# Mutating a nanobody against a Segetibacter TonB-dependent receptor

The binder covered a patch of strands and adjoining loops, where exposed hydrophobic side chains lay between glutamates. The target was a TonB-dependent receptor from Segetibacter, possibly just one domain of it, and the binder was a nanobody (VHH). All structures and outcomes here were computed predictions and may not reflect real binding.

Target sequence: MAIISGIVKDARSKTPLNEAVVTLSSSAFQGQKFALTDSTGMYSVRNLPAGNYKIAFEMEGYEKFTQENIALQPGMSLGVSFEMVKARKSKDKKIKQENENVITIKKDEN

Starting binder: DVQLQASGGGSVQAGGSLRLSCVASQNIDIFIFMGWYRQVPGSQRERVALIIDDKIEYAGSVEGRFTISRDNAKNSIYLQMNNLKPEDSAVYYCRAYRGRSYWGQGTQVTVSS

Numbering ran sequentially along each chain, not by an antibody scheme. At the start, the binder's CDR1 and CDR2 lay over the target's F34, A35 and L36 strand. Framework Y37 and R47 joined CDR3 R95 around target E19, while CDR3 Y97 reached target V21 and E58. Each step mutated the working design, meaning the best binder so far.

## Step 1: I32M/K55V/R95N

In the binder, I32 (CDR1) had rested on target F34, K55 (CDR2) had no stable contact, and R95 formed a salt bridge with target E19. The predicted verdict was a large loss. The variant could not be placed reliably on the target, so no single mutation could be blamed. The starting design stayed.

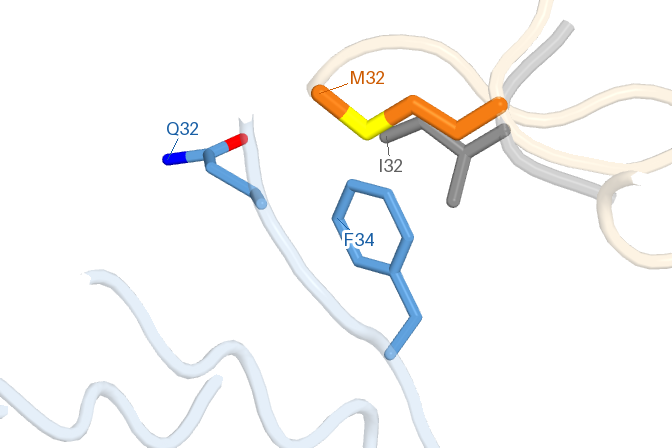
I32M near target Q32 and F34, with the old side chain gray, the new one orange and target residues blue. Here and below, any dashes link polar atoms that lie close in one sampled model; some don't hold up in repeat predictions, and the text doesn't count them.

## Step 2: F33V/L50Y/I52Y

CDR1 F33 had leaned on target L36, which CDR2 L50 only grazed, and CDR2 I52 covered target F34 and A35. F33V/L50Y/I52Y weakened predicted binding greatly and was dropped. No dependable pose emerged. Shrinking one side chain while enlarging its neighbors may have spoiled the fit against the strand.

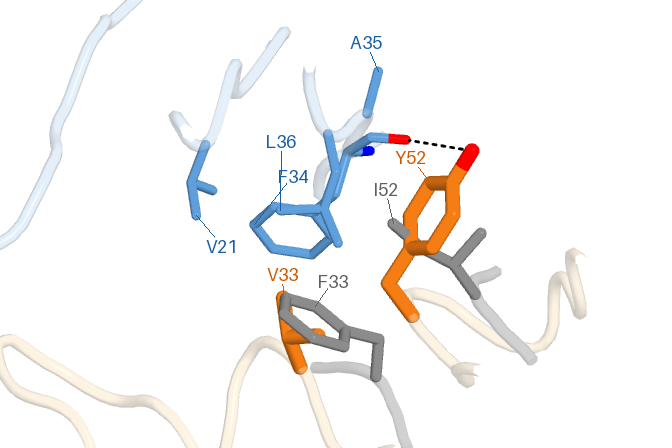
I52Y and F33V with target V21, F34, A35 and L36.

## Step 3: L50V/D53A

L50 had brushed target L36, and CDR2 D53 hydrogen-bonded to the backbone of target F34. Modeling suggested that, upon L50V/D53A, the binder retained about the same affinity. V50 still brushed L36 and A53 barely reached F34. Binder R47 gained a hydrogen bond to the backbone of target T37, perhaps offsetting the lost one. Neither mutation was kept.

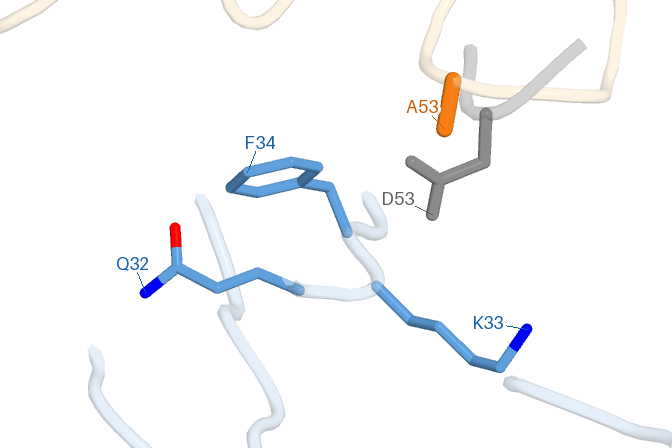
D53A beside target Q32, K33 and F34.

## Step 4: F33W

Binder F33 had sat against target L36. This mutation improved predicted affinity, and the variant became the working design. W33 kept the L36 contact, and binder L50 now packed there too. In CDR3, Y97 settled against target E58 and S101 hydrogen-bonded to target E60. The larger indole probably filled the space over L36 better and seated the neighboring loops more closely.

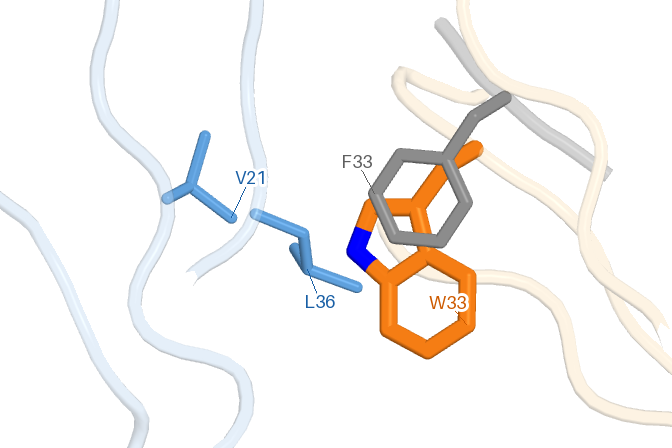
F33W with target V21 and L36.

## Step 5: D53I

Binder D53 had both packed against target F34 and hydrogen-bonded to its backbone. With D53I, predicted binding suffered, and the mutation was discarded. Isoleucine preserved the packing but could not make the hydrogen bond. Since alanine had been tolerated alongside L50V, a bulky, branched group beside polar backbone may have mattered as much as the missing bond.

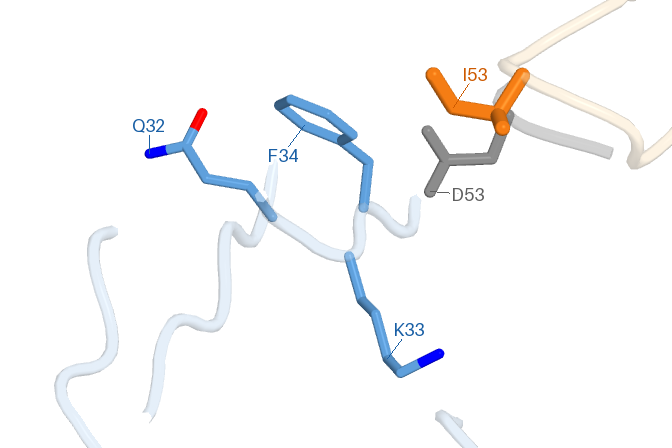
D53I next to target Q32, K33 and F34.

## Step 6: L50S/R95L

Binder L50 had been packing on target L36, and R95 paired with target E19. Against the working design, L50S/R95L was predicted to make a far poorer binder, and it was set aside. No trustworthy pose was found. A hydrophobic contact and a charge pair had been removed together, so their costs could not be separated.

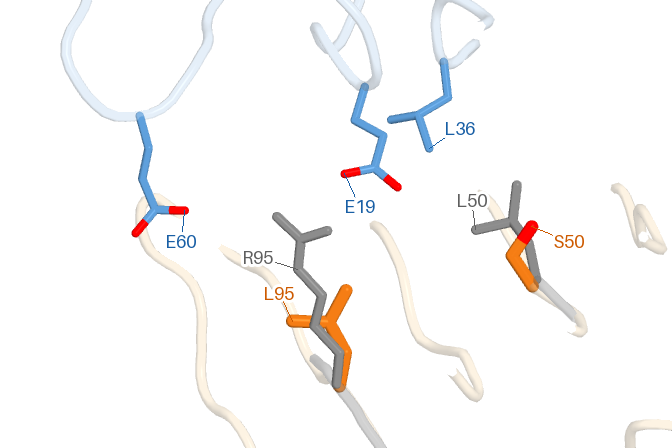
R95L and L50S, laid onto the earlier design's pose, with target E19, L36 and E60.

## Step 7: I52N/K55Q/Y97W

Binder I52 had covered target F34 and A35, and K55 skimmed target S44. Y97 lay on target V21 and E58, hydrogen-bonding to the latter. The computed verdict was a gain, and all three mutations entered the working design.

The pose shifted. N52 and Q55 both packed on target F34 and hydrogen-bonded to the backbone, at Q32 and F34 respectively. W97 lay on V21 and E58 without the hydrogen bond. Binder D53 let go of F34 and binder I32 moved from F34 to target Q32, while W33 gained F34 and R47 packed on L36. Amides suit exposed backbone, which plausibly favored the new pose, though this step isolated none of the mutations.

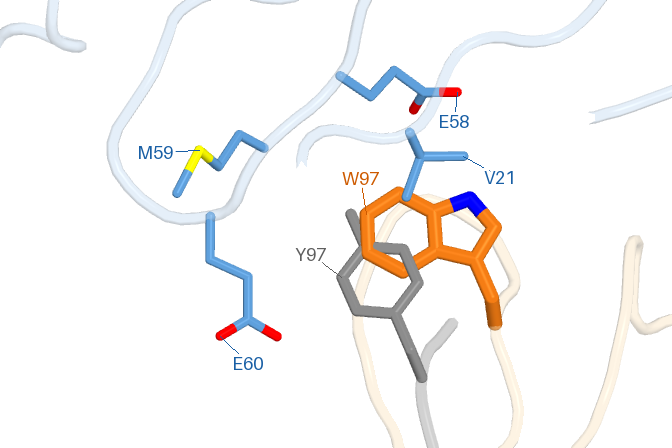
Y97W with target V21, E58, M59 and E60.

## Step 8: N52I/W97Y

Binder N52 had touched target F34 and bonded to the Q32 backbone, while W97 covered target V21 and E58. This double reversion weakened predicted binding and was not kept. Y97 held the same partners, but I52 lay along F34, A35 and L36 without a hydrogen bond. The pose moved, pulling binder W33 off F34 and loosening binder Y37 from E19. The contacts pointed to position 52 as the likelier cause.

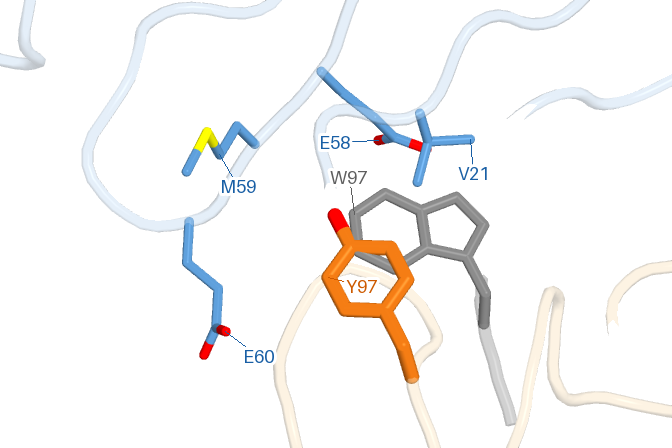
W97Y with target V21, E58, M59 and E60.

## Step 9: W33S

Binder W33 had spanned target F34 and L36. Modeling suggested that, upon W33S, the binder lost much of its affinity, so tryptophan stayed. The variant had no reliable pose. A small, polar serine presumably left both hydrophobic side chains uncovered at the center of the interface.

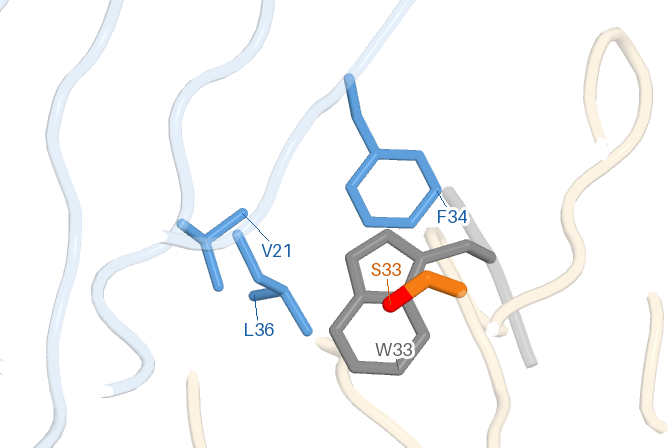
W33S with target V21, F34 and L36.

## Step 10: W33Y/W97Y

Binder W33 had rested on target F34 and L36, and W97 on target V21 and E58. The pair left predicted affinity about as it was, and the working design stood. Each tyrosine kept its predecessor's partners, Y97 added a hydrogen bond to E58, and binder I32 swung from target Q32 to F34. A tyrosine ring apparently offered enough surface at both sites.

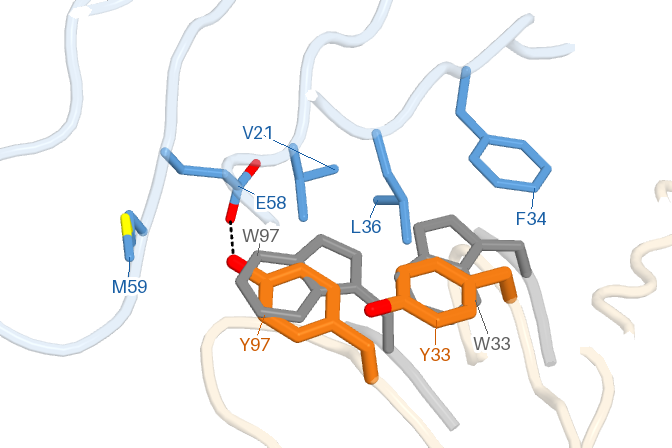
W33Y and W97Y with target V21, F34, L36, E58 and M59.

## Step 11: L50F

Binder L50 had fitted against target F34 and L36. With L50F, modeled binding suffered badly, and leucine was retained. F50 touched the same residues and binder W97 gained target E60, but binder R47 lost its bond to the T37 backbone and I32 left target Q32. The rigid ring probably crowded a space that leucine already filled.

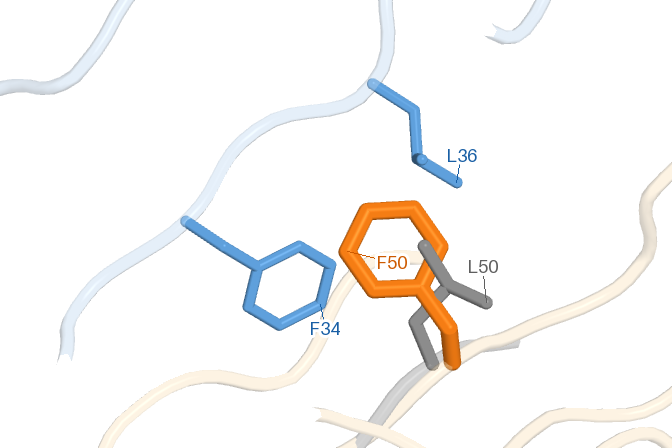
L50F against target F34 and L36.

## Step 12: I32V/L50F/R95K

Binder I32 had lain on target T23 and Q32, L50 on F34 and L36, and R95 paired with E19. Against the working design, this variant was predicted to bind far worse and was dropped. V32 moved to F34, F50 packed only on L36, and K95 preserved the salt bridge. L50F had been costly alone and could have accounted for the result.

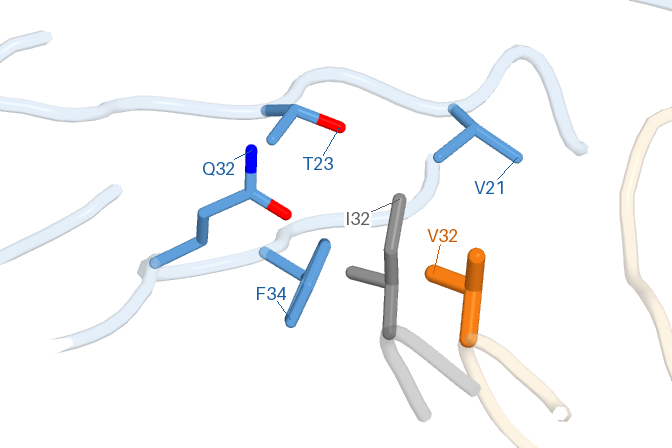
I32V with target V21, T23, Q32 and F34.

## Step 13: I32L/L50Y/N52H

Binder I32 had contacted target T23 and Q32, L50 met F34 and L36, and N52 met F34 and the Q32 backbone. The predicted verdict was a heavy loss, and nothing was carried forward. L32 made only glancing contacts, whereas Y50 and H52 kept their predecessors' interactions. Binder R47 again lost its bond to target T37, suggesting the same crowding from a ring at position 50.

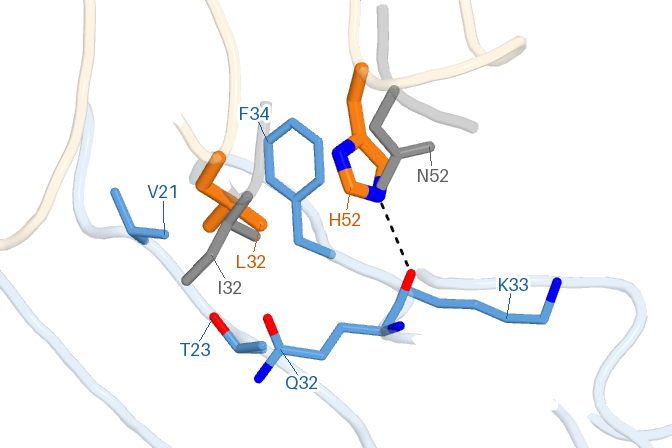
I32L and N52H with target V21, T23, Q32, K33 and F34.

## Step 14: N52I

Binder N52 had packed on target F34 while bonding to the Q32 backbone. N52I greatly weakened predicted binding and was rejected. As in step 8, I52 spread over F34, A35 and L36, the pose shifted, and binder W33 and Y37 lost their packing on target F34 and E19 respectively. The backbone hydrogen bond therefore seemed to hold the pose. The contacts did not explain why the loss had been smaller with W97Y present.

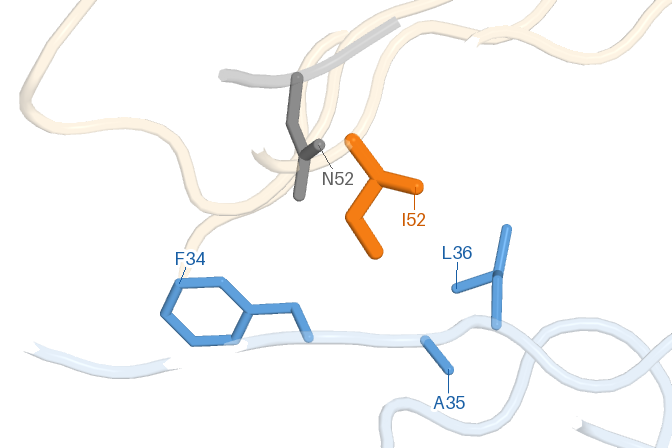
N52I with target F34, A35 and L36, the old binder laid onto the new pose.

## Step 15: L50W

Binder L50 had nestled against target F34 and L36. Modeling suggested that, upon L50W, the binder lost a great deal of affinity, so the working design stayed. W50 reached both residues, and binder I32 traded target Q32 for F34. This time R47 lost no bond, and the contacts alone did not explain the drop. Excess bulk remained the simplest inference.

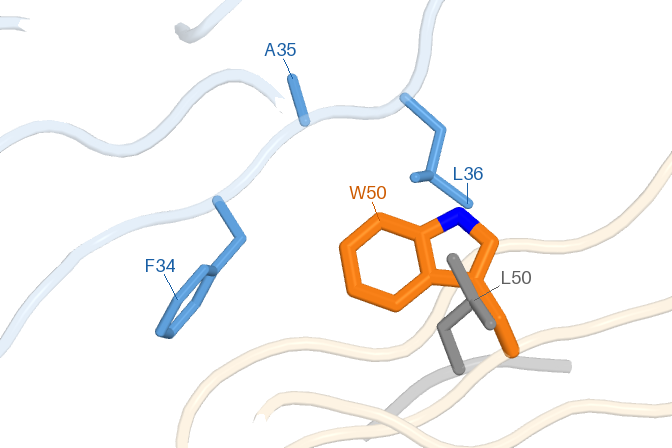
L50W with target F34, A35 and L36.

## Step 16: W33Y/D54E/W97Y

Binder W33 had covered target F34 and L36, and W97 covered V21 and E58. CDR2 D54 only skimmed the target's Q30, Q32 and K33. These mutations left predicted affinity essentially unchanged and were not adopted. The tyrosines behaved much as in step 10, with Y33 also reaching V21. E54 remained as loosely engaged as aspartate, so a longer acid seemed to add little.

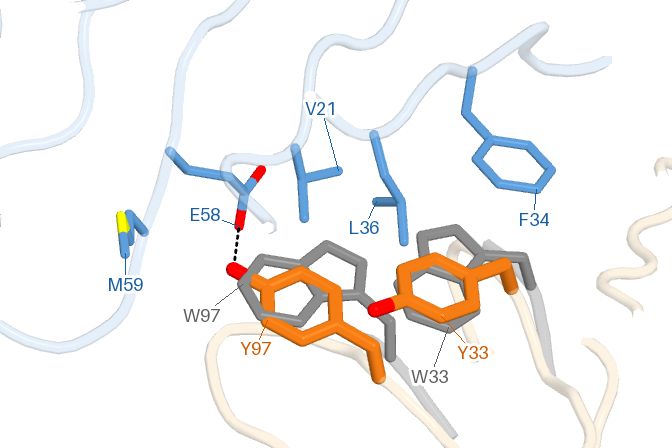
W33Y and W97Y with target V21, F34, L36, E58 and M59.

## Step 17: D54L/R95S

Binder D54 had hovered near target Q30, Q32 and K33, and R95 held its salt bridge to target E19. With D54L/R95S, predicted binding improved, and the variant became the working design.

L54 packed against target F29, G31, Q32 and K33, while S95 made no stable contact. Binder W97 gained a hydrogen bond to target E58 and packing on M59 and E60, although binder I32 left target Q32. Leucine likely suited the nonpolar surface near F29, and the smaller serine may have let CDR3 settle closer. Neither mutation was tested alone, but this design evidently did not need the R95 salt bridge.

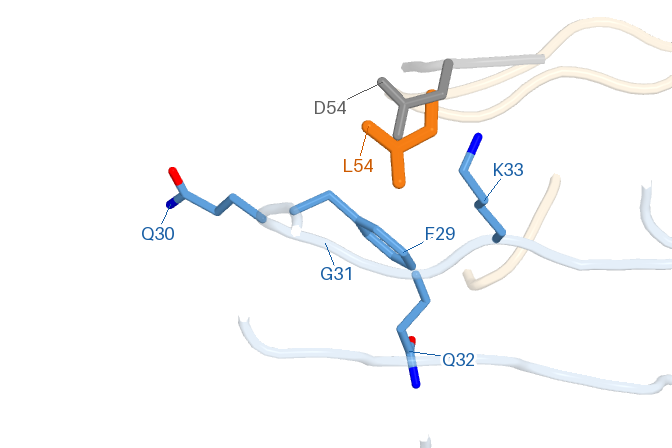
D54L with target F29, Q30, G31, Q32 and K33.

## The final design

The best design carried F33W, I52N, D54L, K55Q, R95S and Y97W. It was predicted to bind far better than the starting nanobody, with a confidently modeled interface.

Final binder: DVQLQASGGGSVQAGGSLRLSCVASQNIDIFIWMGWYRQVPGSQRERVALINDLQIEYAGSVEGRFTISRDNAKNSIYLQMNNLKPEDSAVYYCSAWRGRSYWGQGTQVTVSS

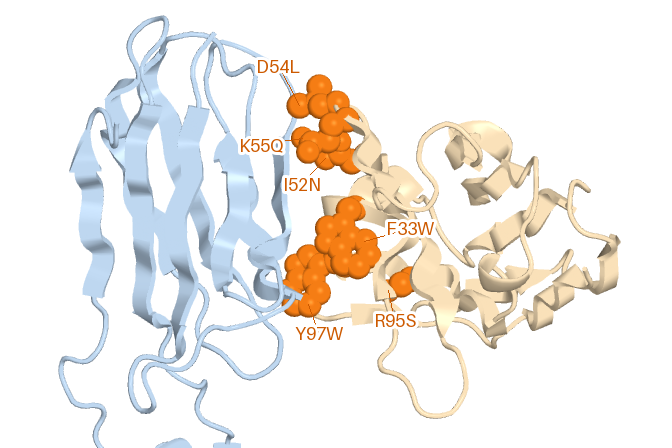
The final complex, with the target pale blue, the binder pale orange and side chains that differ from the start as orange spheres.

## What this target wants from a binder

The predictions favored close, well-sized cover over target F34 and L36. Binder position 33 called for a large aromatic: tryptophan beat phenylalanine, and tyrosine served alongside W97Y. Position 50 favored leucine, with valine tolerated in an early variant.

Along the target's exposed backbone, the predictions favored polar partners, with binder N52 bonding to Q32 and Q55 to F34. Leucine at binder position 54 covered the F29 loop, though its benefit was seen only together with R95S. An aromatic able to hydrogen-bond, tryptophan or tyrosine, suited position 97 over target V21 and E58, while binder R100 and S101 engaged target E60. Framework Y37 and R47, never mutated, supplied a hydrogen bond and a salt bridge to target E19, which may be why R95 could go.

The changes to avoid, by these predictions, were a small side chain at binder position 33, any aromatic ring at 50, isoleucine at 52 once the CDR2 amides were in place, and isoleucine at 53 in the earlier pose.